# A minibinder on a Streptomyces metalloprotease

Our starting design is a 92-residue minibinder that lays its first strand along a strand of the target, a Streptomyces metalloprotease.

Target: MPARESTAAAVDYVLSIEYDIANLSPSGGSLTITAGGPCVEDGQRDFTVNDVRDAWPSWNDRISSFQGFNTCDVNHYEHQVRNGGDTTGPKRSMTTMGDMSNKTTGLTFG

Starting design: QKKLEYSISMYENKIYDIDEDGEISSEEEAYKIAEKILRKVFGDSDEYEVKIQKQDNLWFVKFANEKKGKRHLIIIYEDPKFSYVSNLEYKK

This is the structural model for those sequences.
Amino acid sequence: MPARESTAAAVDYVLSIEYDIANLSPSGGSLTITAGGPCVEDGQRDFTVNDVRDAWPSWNDRISSFQGFNTCDVNHYEHQVRNGGDTTGPKRSMTTMGDMSNKTTGLTFG
Amino acid sequence: QKKLEYSISMYENKIYDIDEDGEISSEEEAYKIAEKILRKVFGDSDEYEVKIQKQDNLWFVKFANEKKGKRHLIIIYEDPKFSYVSNLEYKK
């Protein structure tokens, strides 16, 4: 049934997979972040996780690698997105995150 | 705001060893692995509509039963060296 008009479920679009361990290794645990639509490549922010602690407190300051999907570049913020701080800049993926490794609290997707 | 509300969700993935030696290189192979995990982990005997997508090094196997409002996303690494999958359960 390809013509379903319903709202896309939150799980239908994976925005990123975020990993505790470098090199996209799932062995230390991972988060899958999803939304009801993909990112649009128009240079604008599409989605925001202001603070991972709102859903998963144990994931604060833990992300060390990631992959973006559905045309998402993912920016990782040292602090809540609204507070700023150091960031990775928008990247499609990073197998190592350098100075941002184990420092992420907020994310944006665009 | 007139568009549908965008919601963002975060799921902590469950890790399962799939004990495969070779690269997972086809939709059929990815489906069989994902279905085995669905049945083994969730004990779930329901019928599902299935969508399969390969993107980068990952197979995304989506199971949906709209009648019961059940959905699963099982993510399988193409390279079995990692031997891990992620499973998302969507409720509502």

Binder residues 9, 11 and 13 pair backbone to backbone with target Thr34, Thr32 and Ser30, while the binder's later strands reach target Pro26 and Phe69. Every structure and binding effect here is calculated, and none is measured. We compare each variant with the parent, the best design so far.

## Isoleucine in place of Asn13, valine in place of Leu73, aspartate in place of Leu88

Binder Asn13 hydrogen-bonds to target Ser30 and Thr32, Leu73 grazes target Val14, and Leu88 rests against Thr32. The variant underperforms badly in silico. Ile13 keeps the backbone pairing but loses the side-chain hydrogen bonds, the other two positions disengage, and the binder shifts. Any of these losses could contribute.

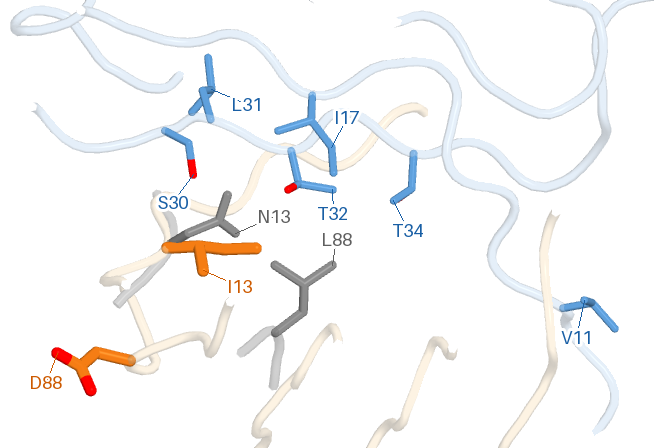
Isoleucine at 13 and aspartate at 88 near target Ser30, Thr32 and Thr34, with old side chains gray, new ones orange and target residues blue. The close-ups each come from a single predicted structure, whose polar contacts are dashed; the text follows the consensus of the predictions, so the two can differ.

## Lysine in place of Met10, histidine in place of Tyr77

Binder Met10 fills a largely hydrophobic pocket lined by target Ile33, Val49, Val52, Ala55 and Trp56; Tyr77 meets target Tyr19 and Pro26. Predicted binding is far weaker. Lys10 reaches only Leu31 and Trp56, His77 loses contact, and the strand pairing frays. The pocket probably resists a charge.

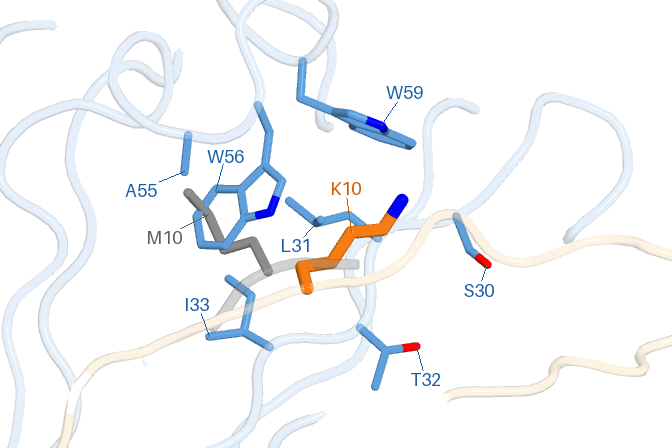
Lysine at 10 beside target Leu31, Ile33 and Trp56.

## Leucine in place of Ile15, proline in place of Asp17

Binder Ile15 brushes target Pro26 and Ser27, while Asp17 has no lasting contact. The modelled interface is about as good as before. Leu15 settles against Pro26 and Pro17 stays free, suggesting a tolerant edge. We keep the parent.

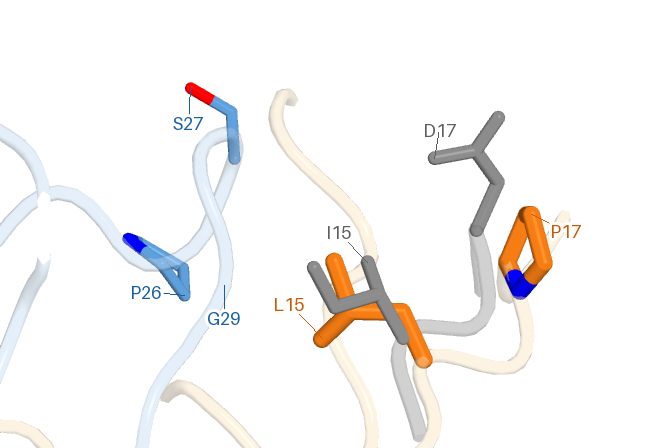
Leucine at 15 and proline at 17 near target Pro26 and Ser27.

## Arginine in place of Glu12, alanine in place of Asn13, valine in place of Ile75

Binder Glu12 hydrogen-bonds to target Trp59 and forms a salt bridge with Arg62. Asn13 holds Ser30 and Thr32, and Ile75 touches target Ile17. This variant is expected to be a much weaker binder. It cannot be placed reliably, so its contacts are unknown, though repulsion between Arg12 and target Arg62 is plausible.

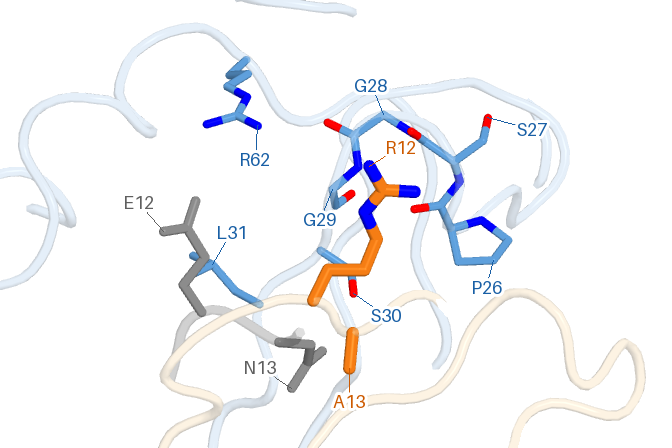
Arginine at 12 and alanine at 13, overlaid on the parent's pose near target Ser30, Leu31 and Arg62.

## Lysine in place of Glu12, leucine in place of Asn13, asparagine in place of Leu73

Binder Glu12 and Asn13 again start with their polar bonds, and Leu73 with its faint touch on target Val14. The modelled interface deteriorates. Lys12 and Asn73 find no partner, and the binder moves, bringing Leu13 to target Pro26. Charge reversal at 12 is again a suspect.

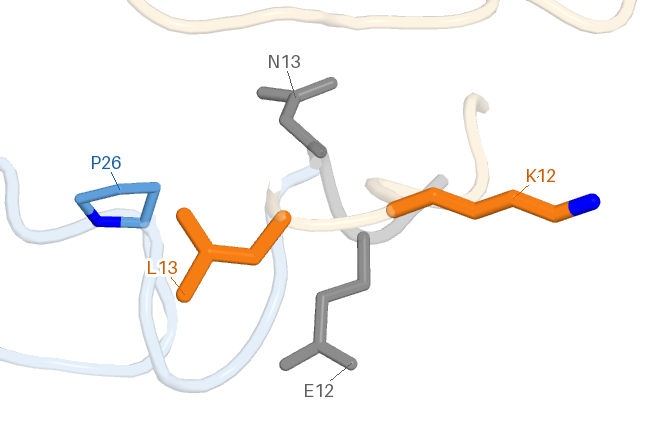
Leucine at 13 and lysine at 12 with target Pro26, the parent overlaid on the new pose.

## Lysine in place of Glu5, isoleucine in place of Met10

Binder Glu5 makes no stable contact, and Met10 occupies the pocket. The variant outperforms the parent in silico and replaces it. Ile10 trades target Val52 for Leu31, while Lys5 stays free. A branched hydrophobic side chain suits a strand and probably this pocket, though neither mutation is tested alone. The gain comes despite Glu12 losing its salt bridge.

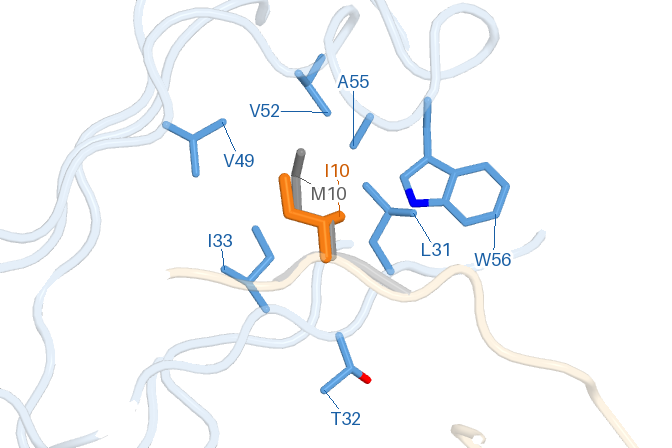
Isoleucine at 10 among target Leu31, Ile33, Val49, Ala55 and Trp56.

## Tyrosine in place of Ile10, phenylalanine in place of Tyr11, glycine in place of Tyr84

Binder Ile10 sits in the pocket, Tyr11 on target Thr34 and Tyr84 on Pro26. Predicted binding weakens. Both new rings keep the old contacts, but Gly84 has none, and binder Ile8 and Glu12 lose some packing. The bulky Tyr10 may crowd its neighbours.

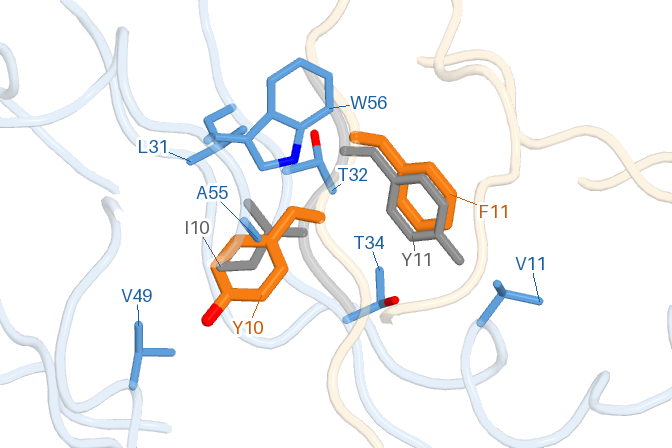
Tyrosine at 10 and phenylalanine at 11 near target Leu31, Thr34 and Trp56.

## Aspartate in place of Lys2, tryptophan in place of Tyr77, valine in place of Tyr84

Binder Lys2 is free. Tyr77 hydrogen-bonds to target Tyr19 and the Leu24 backbone, and both tyrosines touch Pro26. In silico, the variant draws level, and the parent stays. Trp77 lies against Tyr19 and Pro26 without those bonds, while Asp2 and Val84 stand clear. A large ring at 77 may suffice.

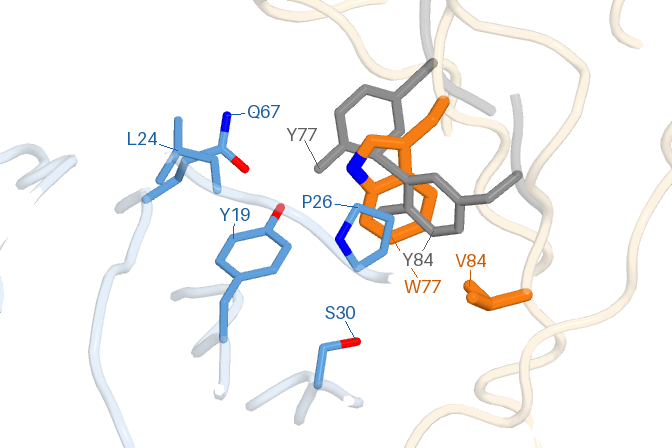
Tryptophan at 77 and valine at 84 near target Tyr19, Leu24 and Pro26.

## Glutamine in place of Asn13, lysine in place of Gln53

Binder Asn13 bonds to target Ser30 and Thr32; Gln53 has no lasting partner. The modelled interface deteriorates sharply. Gln13 keeps the backbone pairing and the Thr32 bond, Lys53 skims target Asn70, and the pose shifts. These modest contact changes do not explain so large a drop.

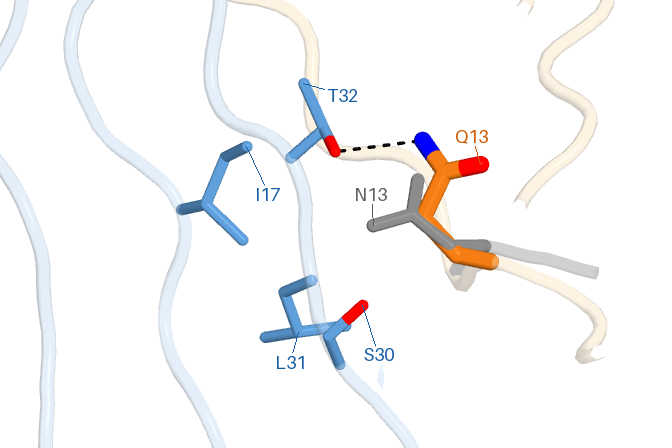
Glutamine at 13 beside target Ser30 and Thr32.

## Arginine in place of Lys5, aspartate in place of Glu12, tryptophan in place of Phe82

Binder Lys5 is free, Glu12 meets target Leu31, Trp56 and Trp59, and Phe82 touches Pro26. These conservative mutations give far weaker predicted binding. Every position keeps the same contacts, leaving the cause unclear.

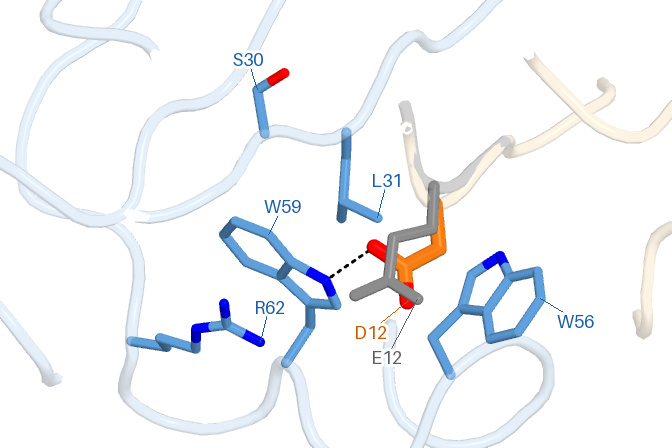
Aspartate at 12 beside target Leu31, Trp56 and Trp59.

## Tyrosine in place of Ile10, phenylalanine in place of Tyr11, serine in place of Ile15

Binder Ile10 holds the pocket, Tyr11 covers target Thr34, and Ile15 grazes the Pro26 loop. The variant falls far below the parent in silico. Ser15 only brushes Pro26. As before with these two rings, Ile8 and Glu12 lose packing, which again suggests crowding, and the returning salt bridge to target Arg62 brings no rescue.

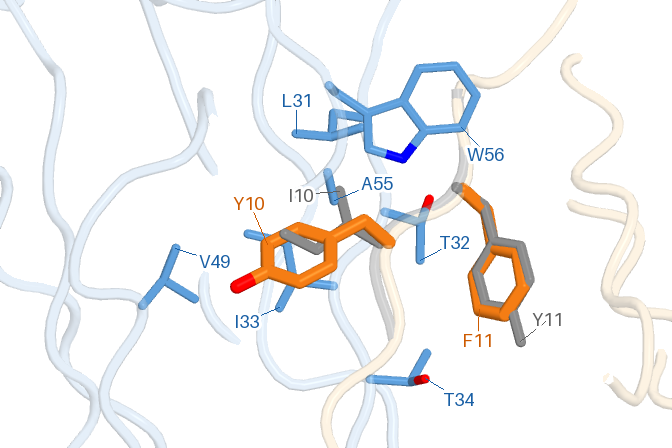
Tyrosine at 10 and phenylalanine at 11 near target Ile33, Thr34 and Trp56.

## Methionine in place of Ser7, asparagine in place of Lys91

Binder Ser7 lightly touches target Thr34, Ala35 and Gly36, and Lys91 skims target Glu5. We expect a weaker binder. Met7 gains nothing and Asn91 loses contact. The pose shifts and binder Phe82 leaves target Pro26, so the cost may be indirect.

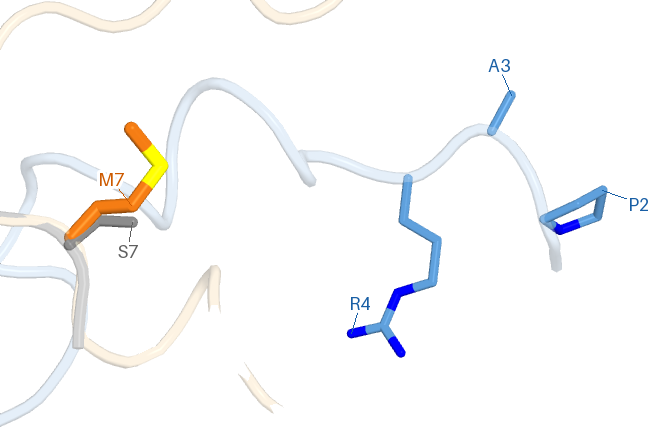
Methionine at 7 with target Pro2, Ala3 and Arg4.

## Tryptophan in place of Tyr11, alanine in place of Asn13

Binder Tyr11 lies on target Thr34, and Asn13 bonds to Ser30 and Thr32. The variant underperforms in silico. Trp11 adds contact with target Val11 and a hydrogen bond to Thr34, but the binder shifts, and Ala13 cannot make side-chain hydrogen bonds. That loss may outweigh the additions.

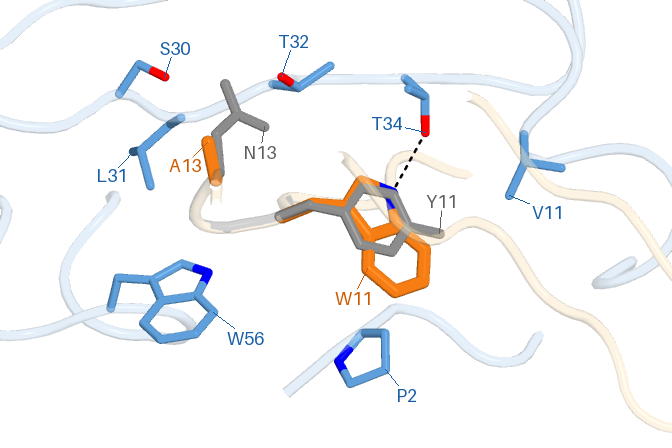
Tryptophan at 11 and alanine at 13 near target Val11, Ser30, Thr32 and Thr34.

## Glutamine in place of Asn13, phenylalanine in place of Lys62

Binder Asn13 has its usual bonds, and Lys62 hydrogen-bonds to the backbone of target Asp12. The modelled interface improves, giving us a new parent. Gln13 lies against Ser30 and Thr32, and Phe62 against Asp12 and Thr34. In the shifted pose, binder Gln53 takes over the Asp12 bond. Since glutamine at 13 fared poorly alongside Lys53, Phe62 is the likelier source of the gain.

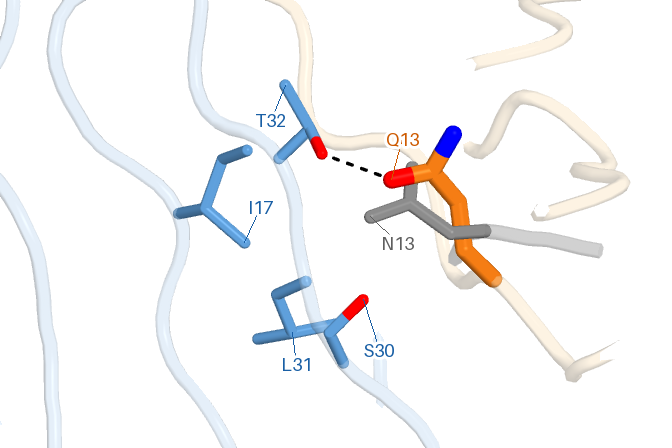
Glutamine at 13 with target Ile17, Ser30 and Thr32.

## Isoleucine in place of Ser9, leucine in place of Tyr16, leucine in place of Asp56

Binder Ser9 pairs with the backbone of target Thr34, Tyr16 is free, and Asp56 grazes target Phe69. Predicted binding is stronger, and we carry all three mutations forward. Ile9 keeps the pairing and reaches target Val11, Leu56 covers Gln67 and Phe69, and Leu16 stays free. Burying more nonpolar surface probably helps.

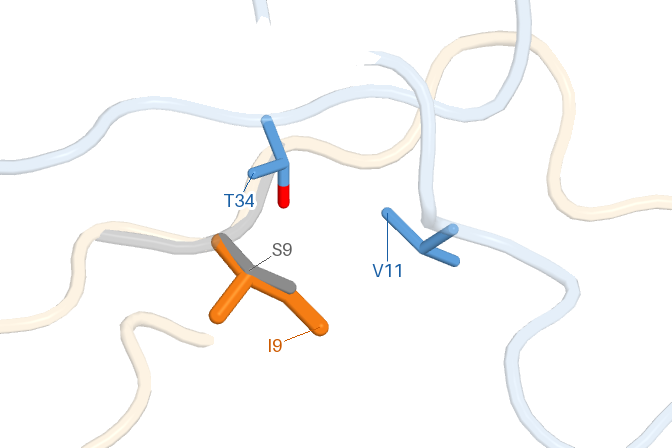
Isoleucine at 9 beside target Val11 and Thr34.

## Leucine in place of Gln13, phenylalanine in place of Ile52

Binder Gln13 now hydrogen-bonds to target Thr32, while Ile52 makes no lasting contact. This variant is expected to bind much more weakly. Leu13 touches Thr32 but cannot bond to its hydroxyl, a plausible cost. Phe52 stays off the target, though it could disturb the binder's fold.

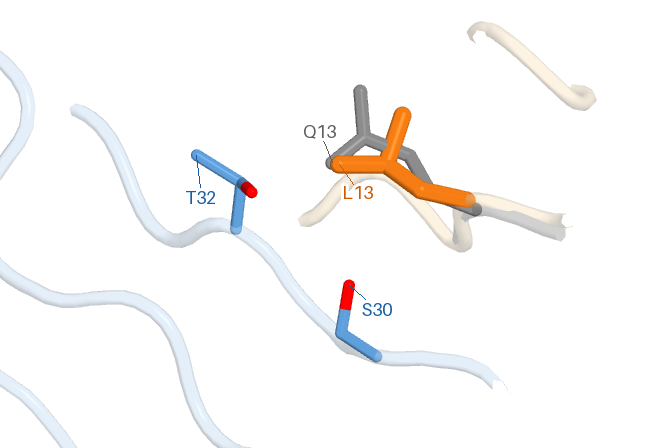
Leucine at 13 beside target Ser30 and Thr32.

## Lysine in place of Gln53, glutamine in place of Lys92

Binder Gln53 bonds to the backbone of target Asp12, and Lys92 is free. Predicted binding hardly changes, so the parent stands. Lys53 keeps that bond and adds a salt bridge to Asp12, perhaps too exposed to matter. Gln92 remains free.

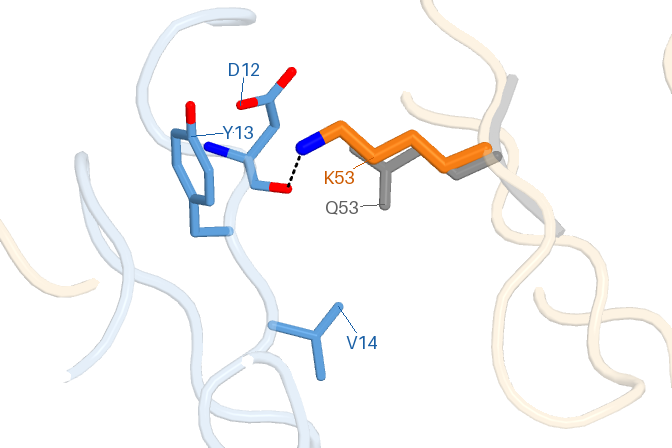
Lysine at 53 near target Asp12, Tyr13 and Val14.

## What this target wants

The best design carries Lys5, Ile9, Ile10, Gln13, Leu16, Leu56 and Phe62. Its interface is confidently modelled, and it far outperforms the start in silico.

Final design: QKKLKYSIIIYEQKILDIDEDGEISSEEEAYKIAEKILRKVFGDSDEYEVKIQKQLNLWFVFFANEKKGKRHLIIIYEDPKFSYVSNLEYKK

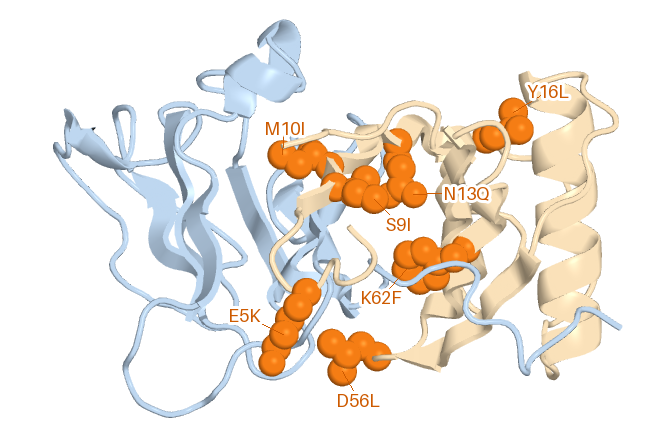
The final complex, with the target pale blue, the binder pale orange and the mutated side chains as orange spheres.

The predictions favor a binder strand paired with target residues 30 to 34. On that strand, they favor isoleucine at 9 against target Val11, isoleucine at 10 in the pocket beside Trp56, tyrosine at 11 over Thr34, glutamate at 12 toward Trp59, and an amide at 13 near Ser30 and Thr32. Around it, they favor phenylalanine at 62 by target Asp12, leucine at 56 on Phe69, and a large aromatic at 77 on Pro26.

Variants with lysine or tyrosine at 10, any tested replacement of Glu12, or a nonpolar residue at 13 all have weaker predicted binding, so these look best avoided. Because mutations always come in groups here, each preference remains an inference.